# A minibinder for a Nostoc response regulatory domain

A glutamate stands out among the helical leucines of this site on a response regulatory domain-containing protein from Nostoc. An aspartate lies a turn away, and a nearby loop presents a phenylalanine between two prolines. All structures and binding effects described here are computed predictions, not measurements.

Target sequence: MHKILVIEDNFLLLDLINELLLLSGFHAITTSNYQEGHELLTVEQPNLVLCNYPFFDLDNLTILQNLCDDAAIHNTPLLFMLGYQIIRMPKLHLMTKNYETVVKPFPSVILLKKIYNLLQISTNASKAGLIVNQV

Starting 77-residue binder: QSKPLKQLIRAFDFLTFALQEDDDDDDDDDDDDDEEEEFVKAFTELKKYLSKKALDRIYKSLSKNPRLRSVYKRIKK

Here is the predicted structure of the unmutated complex.
Amino acid sequence: MHKILVIEDNFLLLDLINELLLLSGFHAITTSNYQEGHELLTVEQPNLVLCNYPFFDLDNLTILQNLCDDAAIHNTPLLFMLGYQIIRMPKLHLMTKNYETVVKPFPSVILLKKIYNLLQISTNASKAGLIVNQV
Amino acid sequence: QSKPLKQLIRAFDFLTFALQEDDDDDDDDDDDDDEEEEFVKAFTELKKYLSKKALDRIYKSLSKNPRLRSVYKRIKK
Repeated sequence: MHKILVIEDNFLLLDLINELLLLSGFHAITTSNYQEGHELLTVEQPNLVLCNYPFFDLDNLTILQNLCDDAAIHNTPLLFMLGYQIIRMPKLHLMTKNYETVVKPFPSVILLKKIYNLLQISTNASKAGLIVNQV
Repeated sequence: QSKPLKQLIRAFDFLTFALQEDDDDDDDDDDDDDEEEEFVKAFTELKKYLSKKALDRIYKSLSKNPRLRSVYKRIKK
């Protein structure tokens, strides 16, 4: 019964991620708005934040930086979704190493594996046959 | 319960791969017709479990993407 906050401004991807997480047994809290995402971090206190990285949007990068600072204070792990052509995070200064990245496009099983790792849920023998085809 | 998840994994992977607008360089699948057919089959089963919001979003996004309009026409039928 883990709560995952999802911040993604591509509405189709946001809805697909929502459905994937719900069918995987998570509570998904979704928004396309980074400021609302920061507010939801405080209100909902999710167990993980899955967030699109807004490389070319300085205003949203500033909001994301504040969100990341608050997540670090609460020990909330972060999973960043990076665009294909951008595989570095050049403008965030993360206060924690409790994060992972995934590069778009990504197989859903890779997303789920990284979520399980960050939530410290076993991904091995007991769950491999339910969720994941081998890569 | 695991059947809808497996179908969503297949649909998710197809859609997210197809949404990569500049992947023509790396998108050299010999079995494109097979992947489309697997998506159409998966989506036919999956739509029973998706919310109307998610369905509407999928239809809208497919219809607007030139690479995916043929797929949209197949699943809209």

Binder helix 1 lies across the target's leucines and reaches its Pro105–Phe106–Pro107 loop, while helix 3 and the loop before it face target Asp15 and Glu19. Each mutant carries substitutions in the binder and is compared with the working design, the best one up to that point.

## Leu50Met/Arg57Ile

Binder Leu50, in the loop before helix 3, rests against target Glu19. Arg57, in that helix, lies on target Phe11, Leu12 and Asp15 and forms a salt bridge with the aspartate.

Predicted affinity is far lower, and the model cannot place the mutant reliably. Isoleucine offers Asp15 no polar partner, a plausible cost, although the more flexible methionine may contribute.

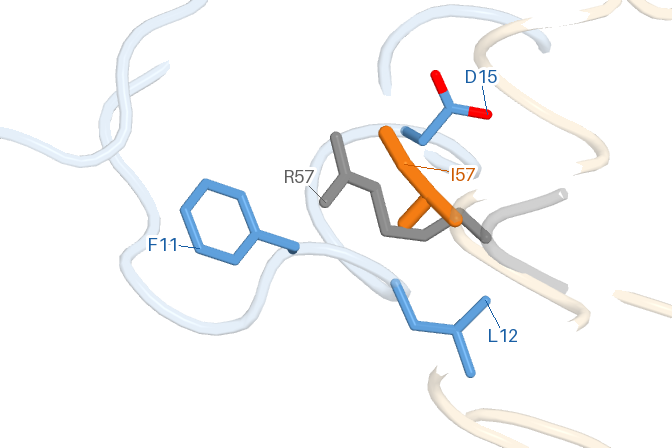
Arg57Ile beside target Phe11, Leu12 and Asp15, with the old side chain gray, the new one orange and target residues blue. Only one of the repeated predictions is pictured each time, with dashes for its possible hydrogen bonds; the text goes by what most predictions agree on, which may be fewer bonds.

## Leu5Val/Ser51Asn

Leu5 in binder helix 1 touches target Leu23 and Ile131, and the binder's loop residue Ser51 hydrogen-bonds to target Glu19.

The pair is predicted to impair binding severely, leaving no dependable pose. Valine may be too short to reach the hydrophobic partners, or asparagine may fit poorly beside the glutamate.

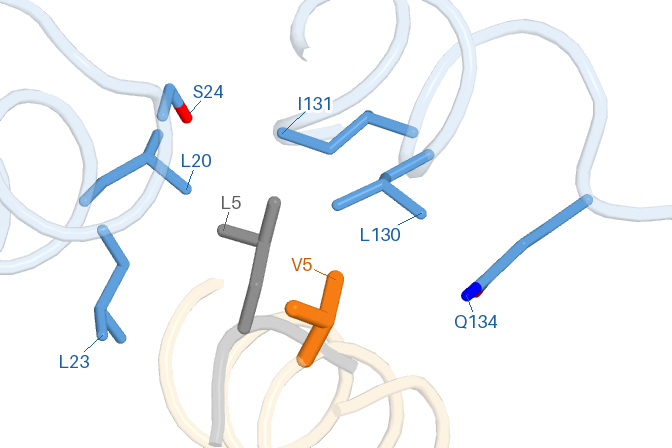
Leu5Val with target Leu20, Leu23, Ser24 and Ile131.

## Leu5Glu/Phe12Leu

This mutant alters Leu5, the neighbor of target Leu23 and Ile131, together with Phe12. That helix 1 ring sits among target Leu13, Leu16, Ile17, Leu20, Phe106 and Ser108.

Again predicted affinity is much lower and the docking is uncertain. Placing a charge against hydrocarbon and shrinking a well-enclosed side chain could each be responsible.

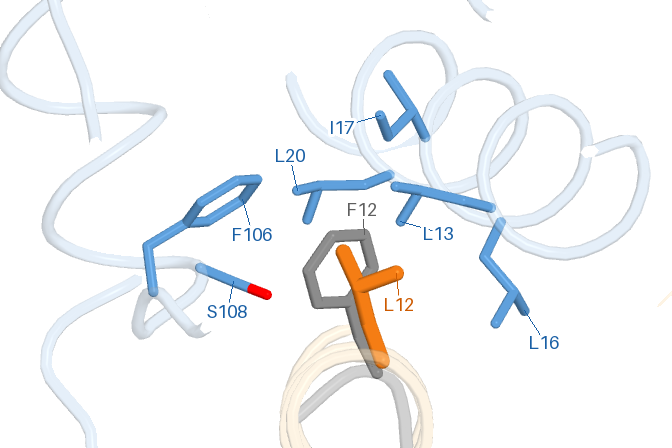
Phe12Leu among target Leu13, Leu16, Ile17, Leu20, Phe106 and Ser108.

## Pro4Ala/Ile9Met

Near the start of binder helix 1, Pro4 contacts target Leu23. Ile9, farther along, contacts target Val109.

Predicted affinity is higher, and this mutant becomes the working design. Ala4 keeps the Leu23 contact, while Met9 reaches target Ser108 and Leu112 as well as Val109. The longer, unbranched methionine probably covers more of this surface, though alanine may also help the helix.

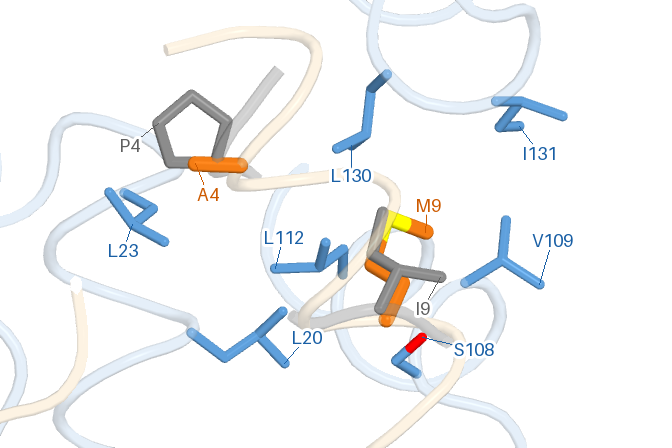
Ile9Met and Pro4Ala with target Leu23, Ser108, Val109 and Leu112.

## Lys53Arg/Ala54Thr

In binder helix 3, Lys53 lies against target Asp15 and forms a salt bridge with it. Ala54 only grazes target Asp15 and Glu19.

These substitutions are predicted to improve binding, and both are carried forward. Arg53 preserves the bridge, and Thr54 fits against both acidic residues and hydrogen-bonds to Glu19, a likely source of the gain. Elsewhere, binder Phe17 picks up target Phe106 and Pro107, while binder Leu19 and Ile58 lose target Leu12.

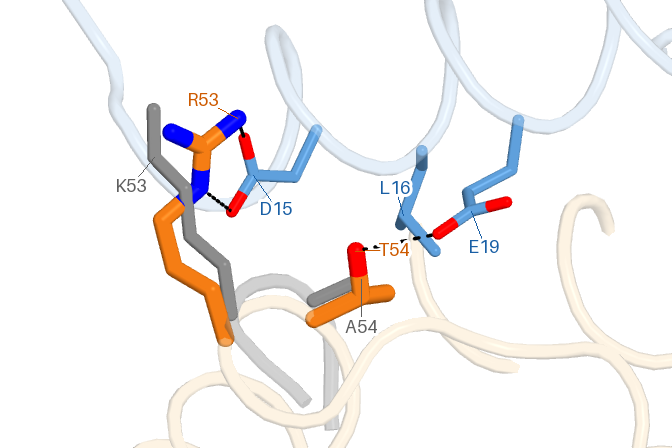
Ala54Thr and Lys53Arg beside target Asp15, Leu16 and Glu19.

## Gln1Ala/Phe12Gln

Gln1, at the binder's N-terminus, brushes target Leu23. Phe12 occupies the pocket lined by target Leu13, Leu16, Ile17, Leu20, Phe106 and Ser108.

The mutant has far lower predicted affinity and no trustworthy placement. Since Gln1 contributes so little contact, the likelier cause is a polar amide replacing the ring in a largely hydrophobic pocket.

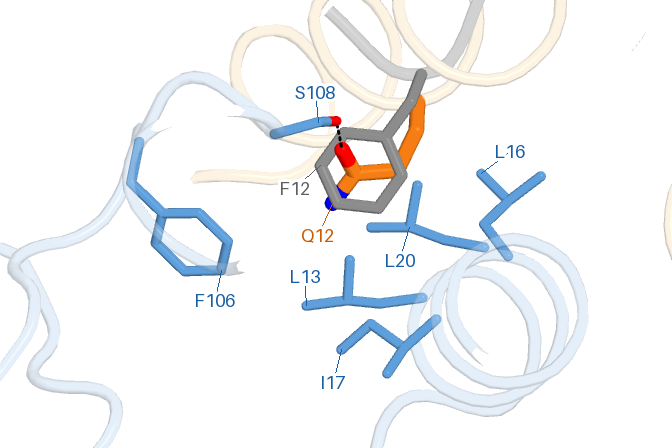
Phe12Gln surrounded by target Leu13, Leu16, Ile17, Leu20, Phe106 and Ser108.

## Leu8Val/Phe12Leu

Binder Leu8 touches target Glu19, Leu20 and Leu23, one helical turn from Phe12 in its pocket.

Shortening both is predicted to impair binding greatly. Val8 retains its partners, but Leu12 holds only target Ile17 and Ser108. Binder Leu15 and Thr16 gain contacts, while Phe17 loses target Phe106 and Pro107 and Ser51 loses a backbone hydrogen bond to target Glu19. An underfilled pocket is the likely explanation, although the valine's effect cannot be separated out.

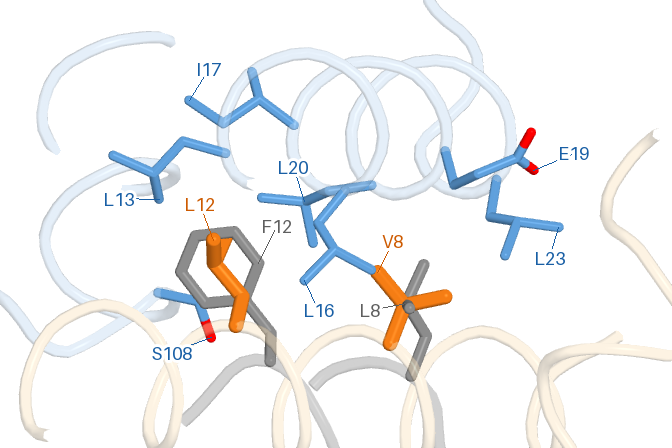
Phe12Leu and Leu8Val with target Leu13, Leu16, Ile17, Glu19, Leu20, Leu23 and Ser108.

## Phe17Leu/Arg53Met

Phe17 in binder helix 1 covers target Pro105, Phe106 and Pro107. Arg53 supplies a salt bridge to target Asp15.

Predicted affinity is lower, so the working design stays. Leu17 just skims Pro105, and Met53 makes no lasting contact. Either loss could matter; an uncharged methionine cannot replace the ion pair.

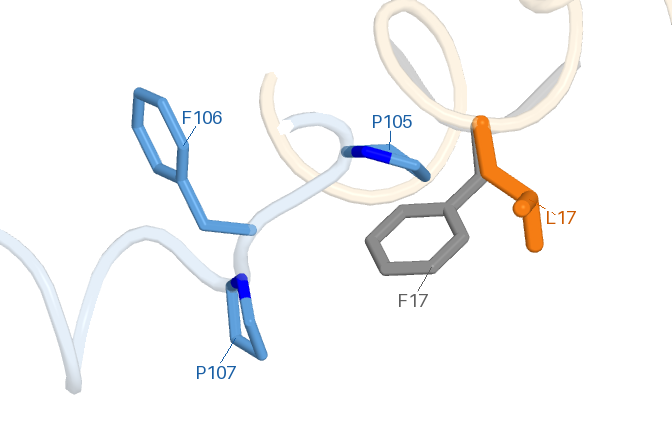
Phe17Leu next to target Pro105, Phe106 and Pro107.

## Leu15Glu/Leu50Ser

Binder Leu15 meets target Leu16 from helix 1, and Leu50 leans on target Glu19 from the loop.

A large drop in affinity is predicted, with no convincing pose. Glutamate would bring a negative charge to a leucine surface near the target's own acids, and serine would remove nonpolar cover from Glu19. Both are plausible penalties.

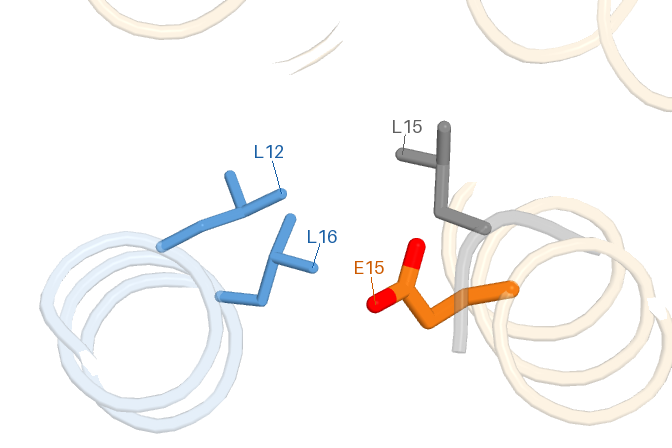
Leu15Glu, with the mutant laid onto the working design's pose, near target Leu12 and Leu16.

## Phe17Ala/Gln20Ala

Both binder residues face the target's proline-containing loop: Phe17 spans Pro105 to Pro107, and Gln20 touches Pro105.

Predicted affinity is about the same, and the pair is not retained. Ala20 still contacts Pro105, which Ala17 scarcely reaches. The ring seems dispensable, which suggests that the lost salt bridge was the greater cost in Phe17Leu/Arg53Met.

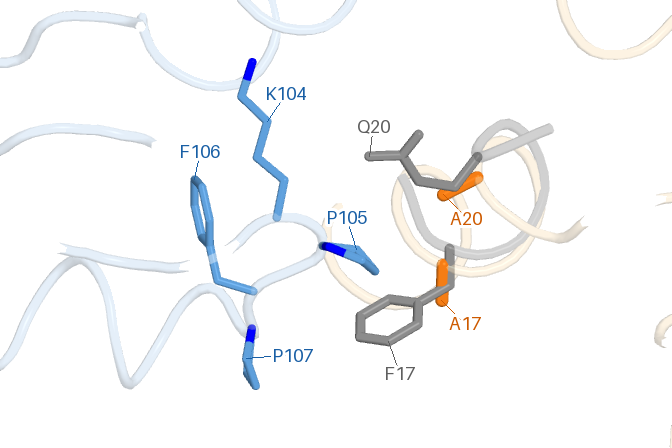
Phe17Ala and Gln20Ala along target Lys104, Pro105, Phe106 and Pro107.

## Leu15Val/Phe17His

In the working design, Leu15 rests on target Leu16 and Phe17 on target Pro105, Phe106 and Pro107.

The substitutions leave predicted binding essentially unchanged and are set aside. Val15 touches target Leu12 and Leu16, while His17 keeps only Pro105. Binder Thr16 gains Pro105 and a hydrogen bond to the Phe106 backbone, and Ile58 regains Leu12. Meanwhile, binder Met9 loses target Leu112 and Ser51 loses its hydrogen bonds to Glu19. These shifts may roughly cancel.

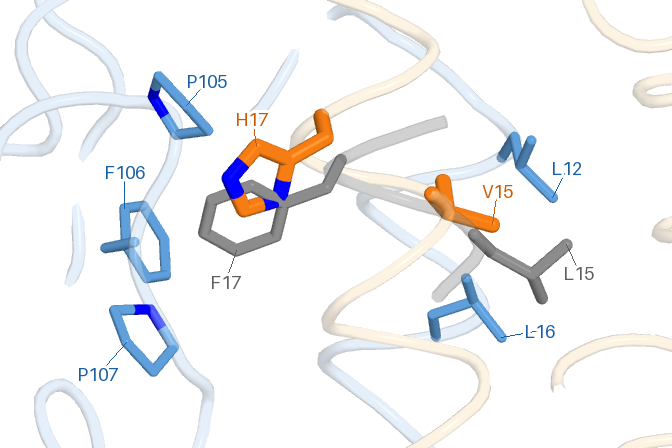
Phe17His and Leu15Val with target Leu12, Leu16, Pro105, Phe106 and Pro107.

## Phe17Ala/Ser61Ala

Here the ring over target Pro105 to Pro107 is removed along with the hydroxyl of Ser61, a helix 3 residue in glancing contact with target Leu12.

There is no appreciable change in predicted affinity, and the working design stands. Ala17 only grazes Pro105, and Ala61 remains at the fringe of Leu12. Both positions appear peripheral.

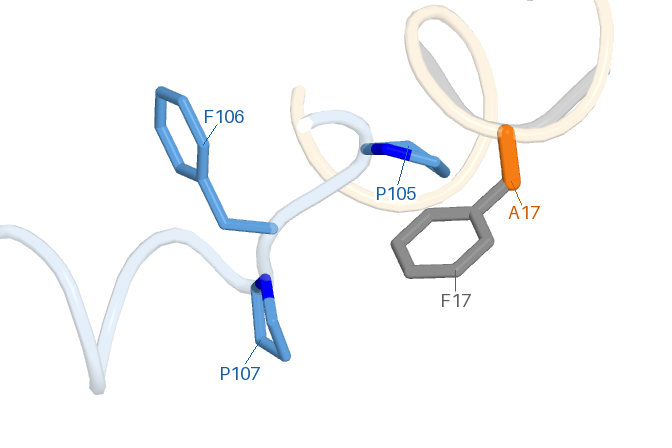
Phe17Ala beside target Pro105, Phe106 and Pro107.

## Gln20Ile/Ile58Gln

Binder Gln20 contacts target Pro105, and Ile58 in helix 3 sits against target Leu16.

This combination is predicted to impair binding sharply, and the complex cannot be modelled with confidence. Glutamine probably suits the leucine surface poorly, though a branched isoleucine might also crowd the target's loop.

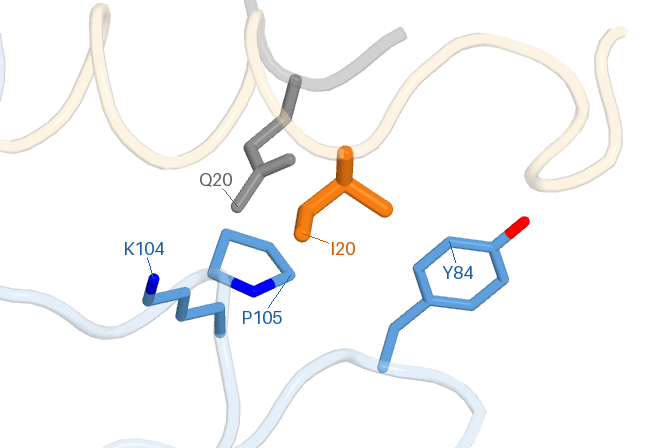
Gln20Ile near target Tyr84, Lys104 and Pro105.

## Gln20Ala/Arg57Ser

Gln20 lies on target Pro105. Arg57 now touches target Phe11 and Asp15, with a salt bridge to the latter.

Predicted affinity is higher, making this the working design. Ala20 keeps Pro105, while Ser57 contacts target Leu12 and hydrogen-bonds to Asp15. With binder Arg53 already pairing with that aspartate, a compact polar partner may fit better than a second arginine. Gln20Ala was neutral alongside Phe17Ala, which hints at the serine as the cause without establishing it.

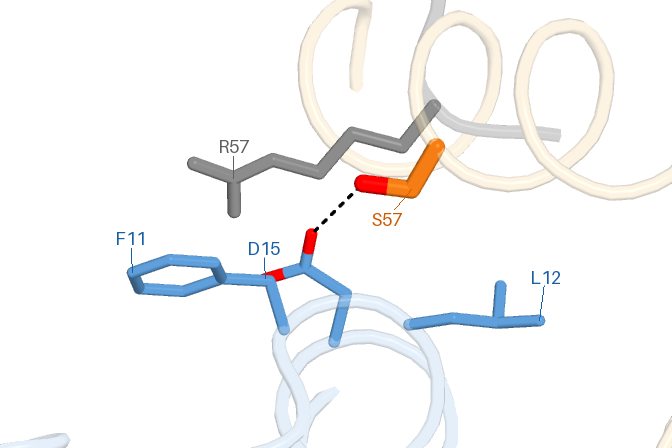
Arg57Ser beside target Phe11, Leu12 and Asp15.

## Phe17Ser/Asp27Thr

Binder Phe17 still covers target Pro105 to Pro107, whereas Asp27, in the binder's acidic loop, has no persistent target contact.

Predicted binding holds roughly level, and neither substitution is kept. Ser17 hardly touches Pro105, and Thr27 stays clear of the target. Even a small polar side chain appears acceptable at position 17.

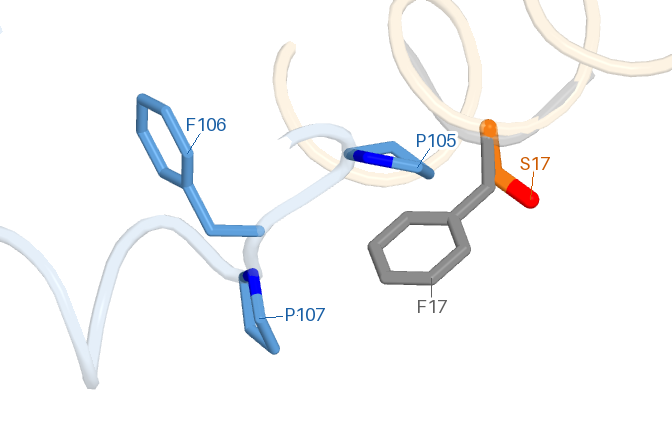
Phe17Ser by target Pro105, Phe106 and Pro107.

## Asp24Gln/Ser61Ala

Asp24, also in the binder's acidic loop, has no regular partner on the target, and Ser61 brushes target Leu12.

The mutant has much the same predicted affinity and is not adopted. Gln24 finds no stable contact and Ala61 remains marginal, so there is probably little to gain or lose.

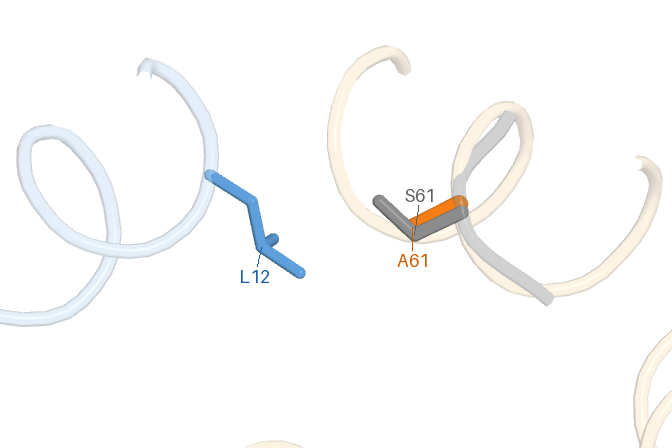
Ser61Ala near target Leu12.

## The resulting design

The best design overall carries Pro4Ala/Ile9Met/Gln20Ala/Lys53Arg/Ala54Thr/Arg57Ser. Its predicted affinity is far higher than that of the starting binder, and its interface is modelled with confidence.

Final sequence: QSKALKQLMRAFDFLTFALAEDDDDDDDDDDDDDEEEEFVKAFTELKKYLSKRTLDSIYKSLSKNPRLRSVYKRIKK

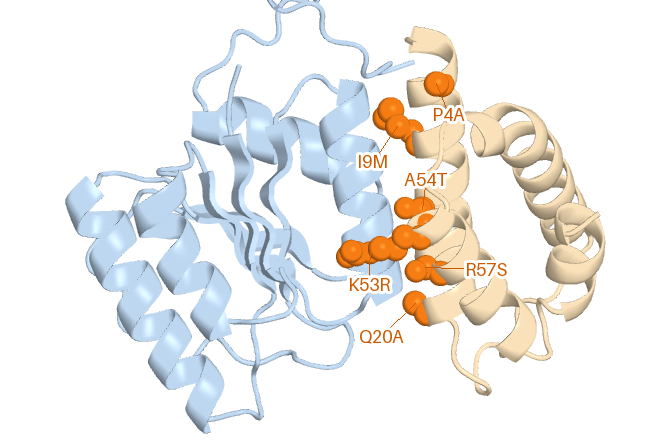
The whole final complex, with the target pale blue, the binder pale orange and side chains that differ from the start as orange spheres.

## What this target wants

The predictions favor a hydrophobic helix 1 centered on binder Phe12, in the pocket between target Leu13, Leu16, Ile17, Leu20 and Phe106. Every mutant replacing that ring has far lower predicted affinity. Around it, the favored design has Ala4, Leu5 and Leu8 at target Leu23, a long Met9 reaching Val109 and Leu112, and nonpolar residues at 15 and 58 against Leu16. Binder Asp13 hydrogen-bonds to target Ser108, though it was never varied.

At target Asp15 and Glu19, the predictions favor a positive charge at binder position 53 and small hydroxyl side chains at 51, 54 and 57, with Leu50 resting on the glutamate. Alanine suffices at 20, and positions 17, 24, 27 and 61 appear tolerant.

The models argue against shrinking Phe12, putting charged or polar groups at 5, 12, 15 or 58, and replacing Asp15's polar partners with hydrophobic residues. Because all substitutions came in pairs, each single-position preference remains an inference.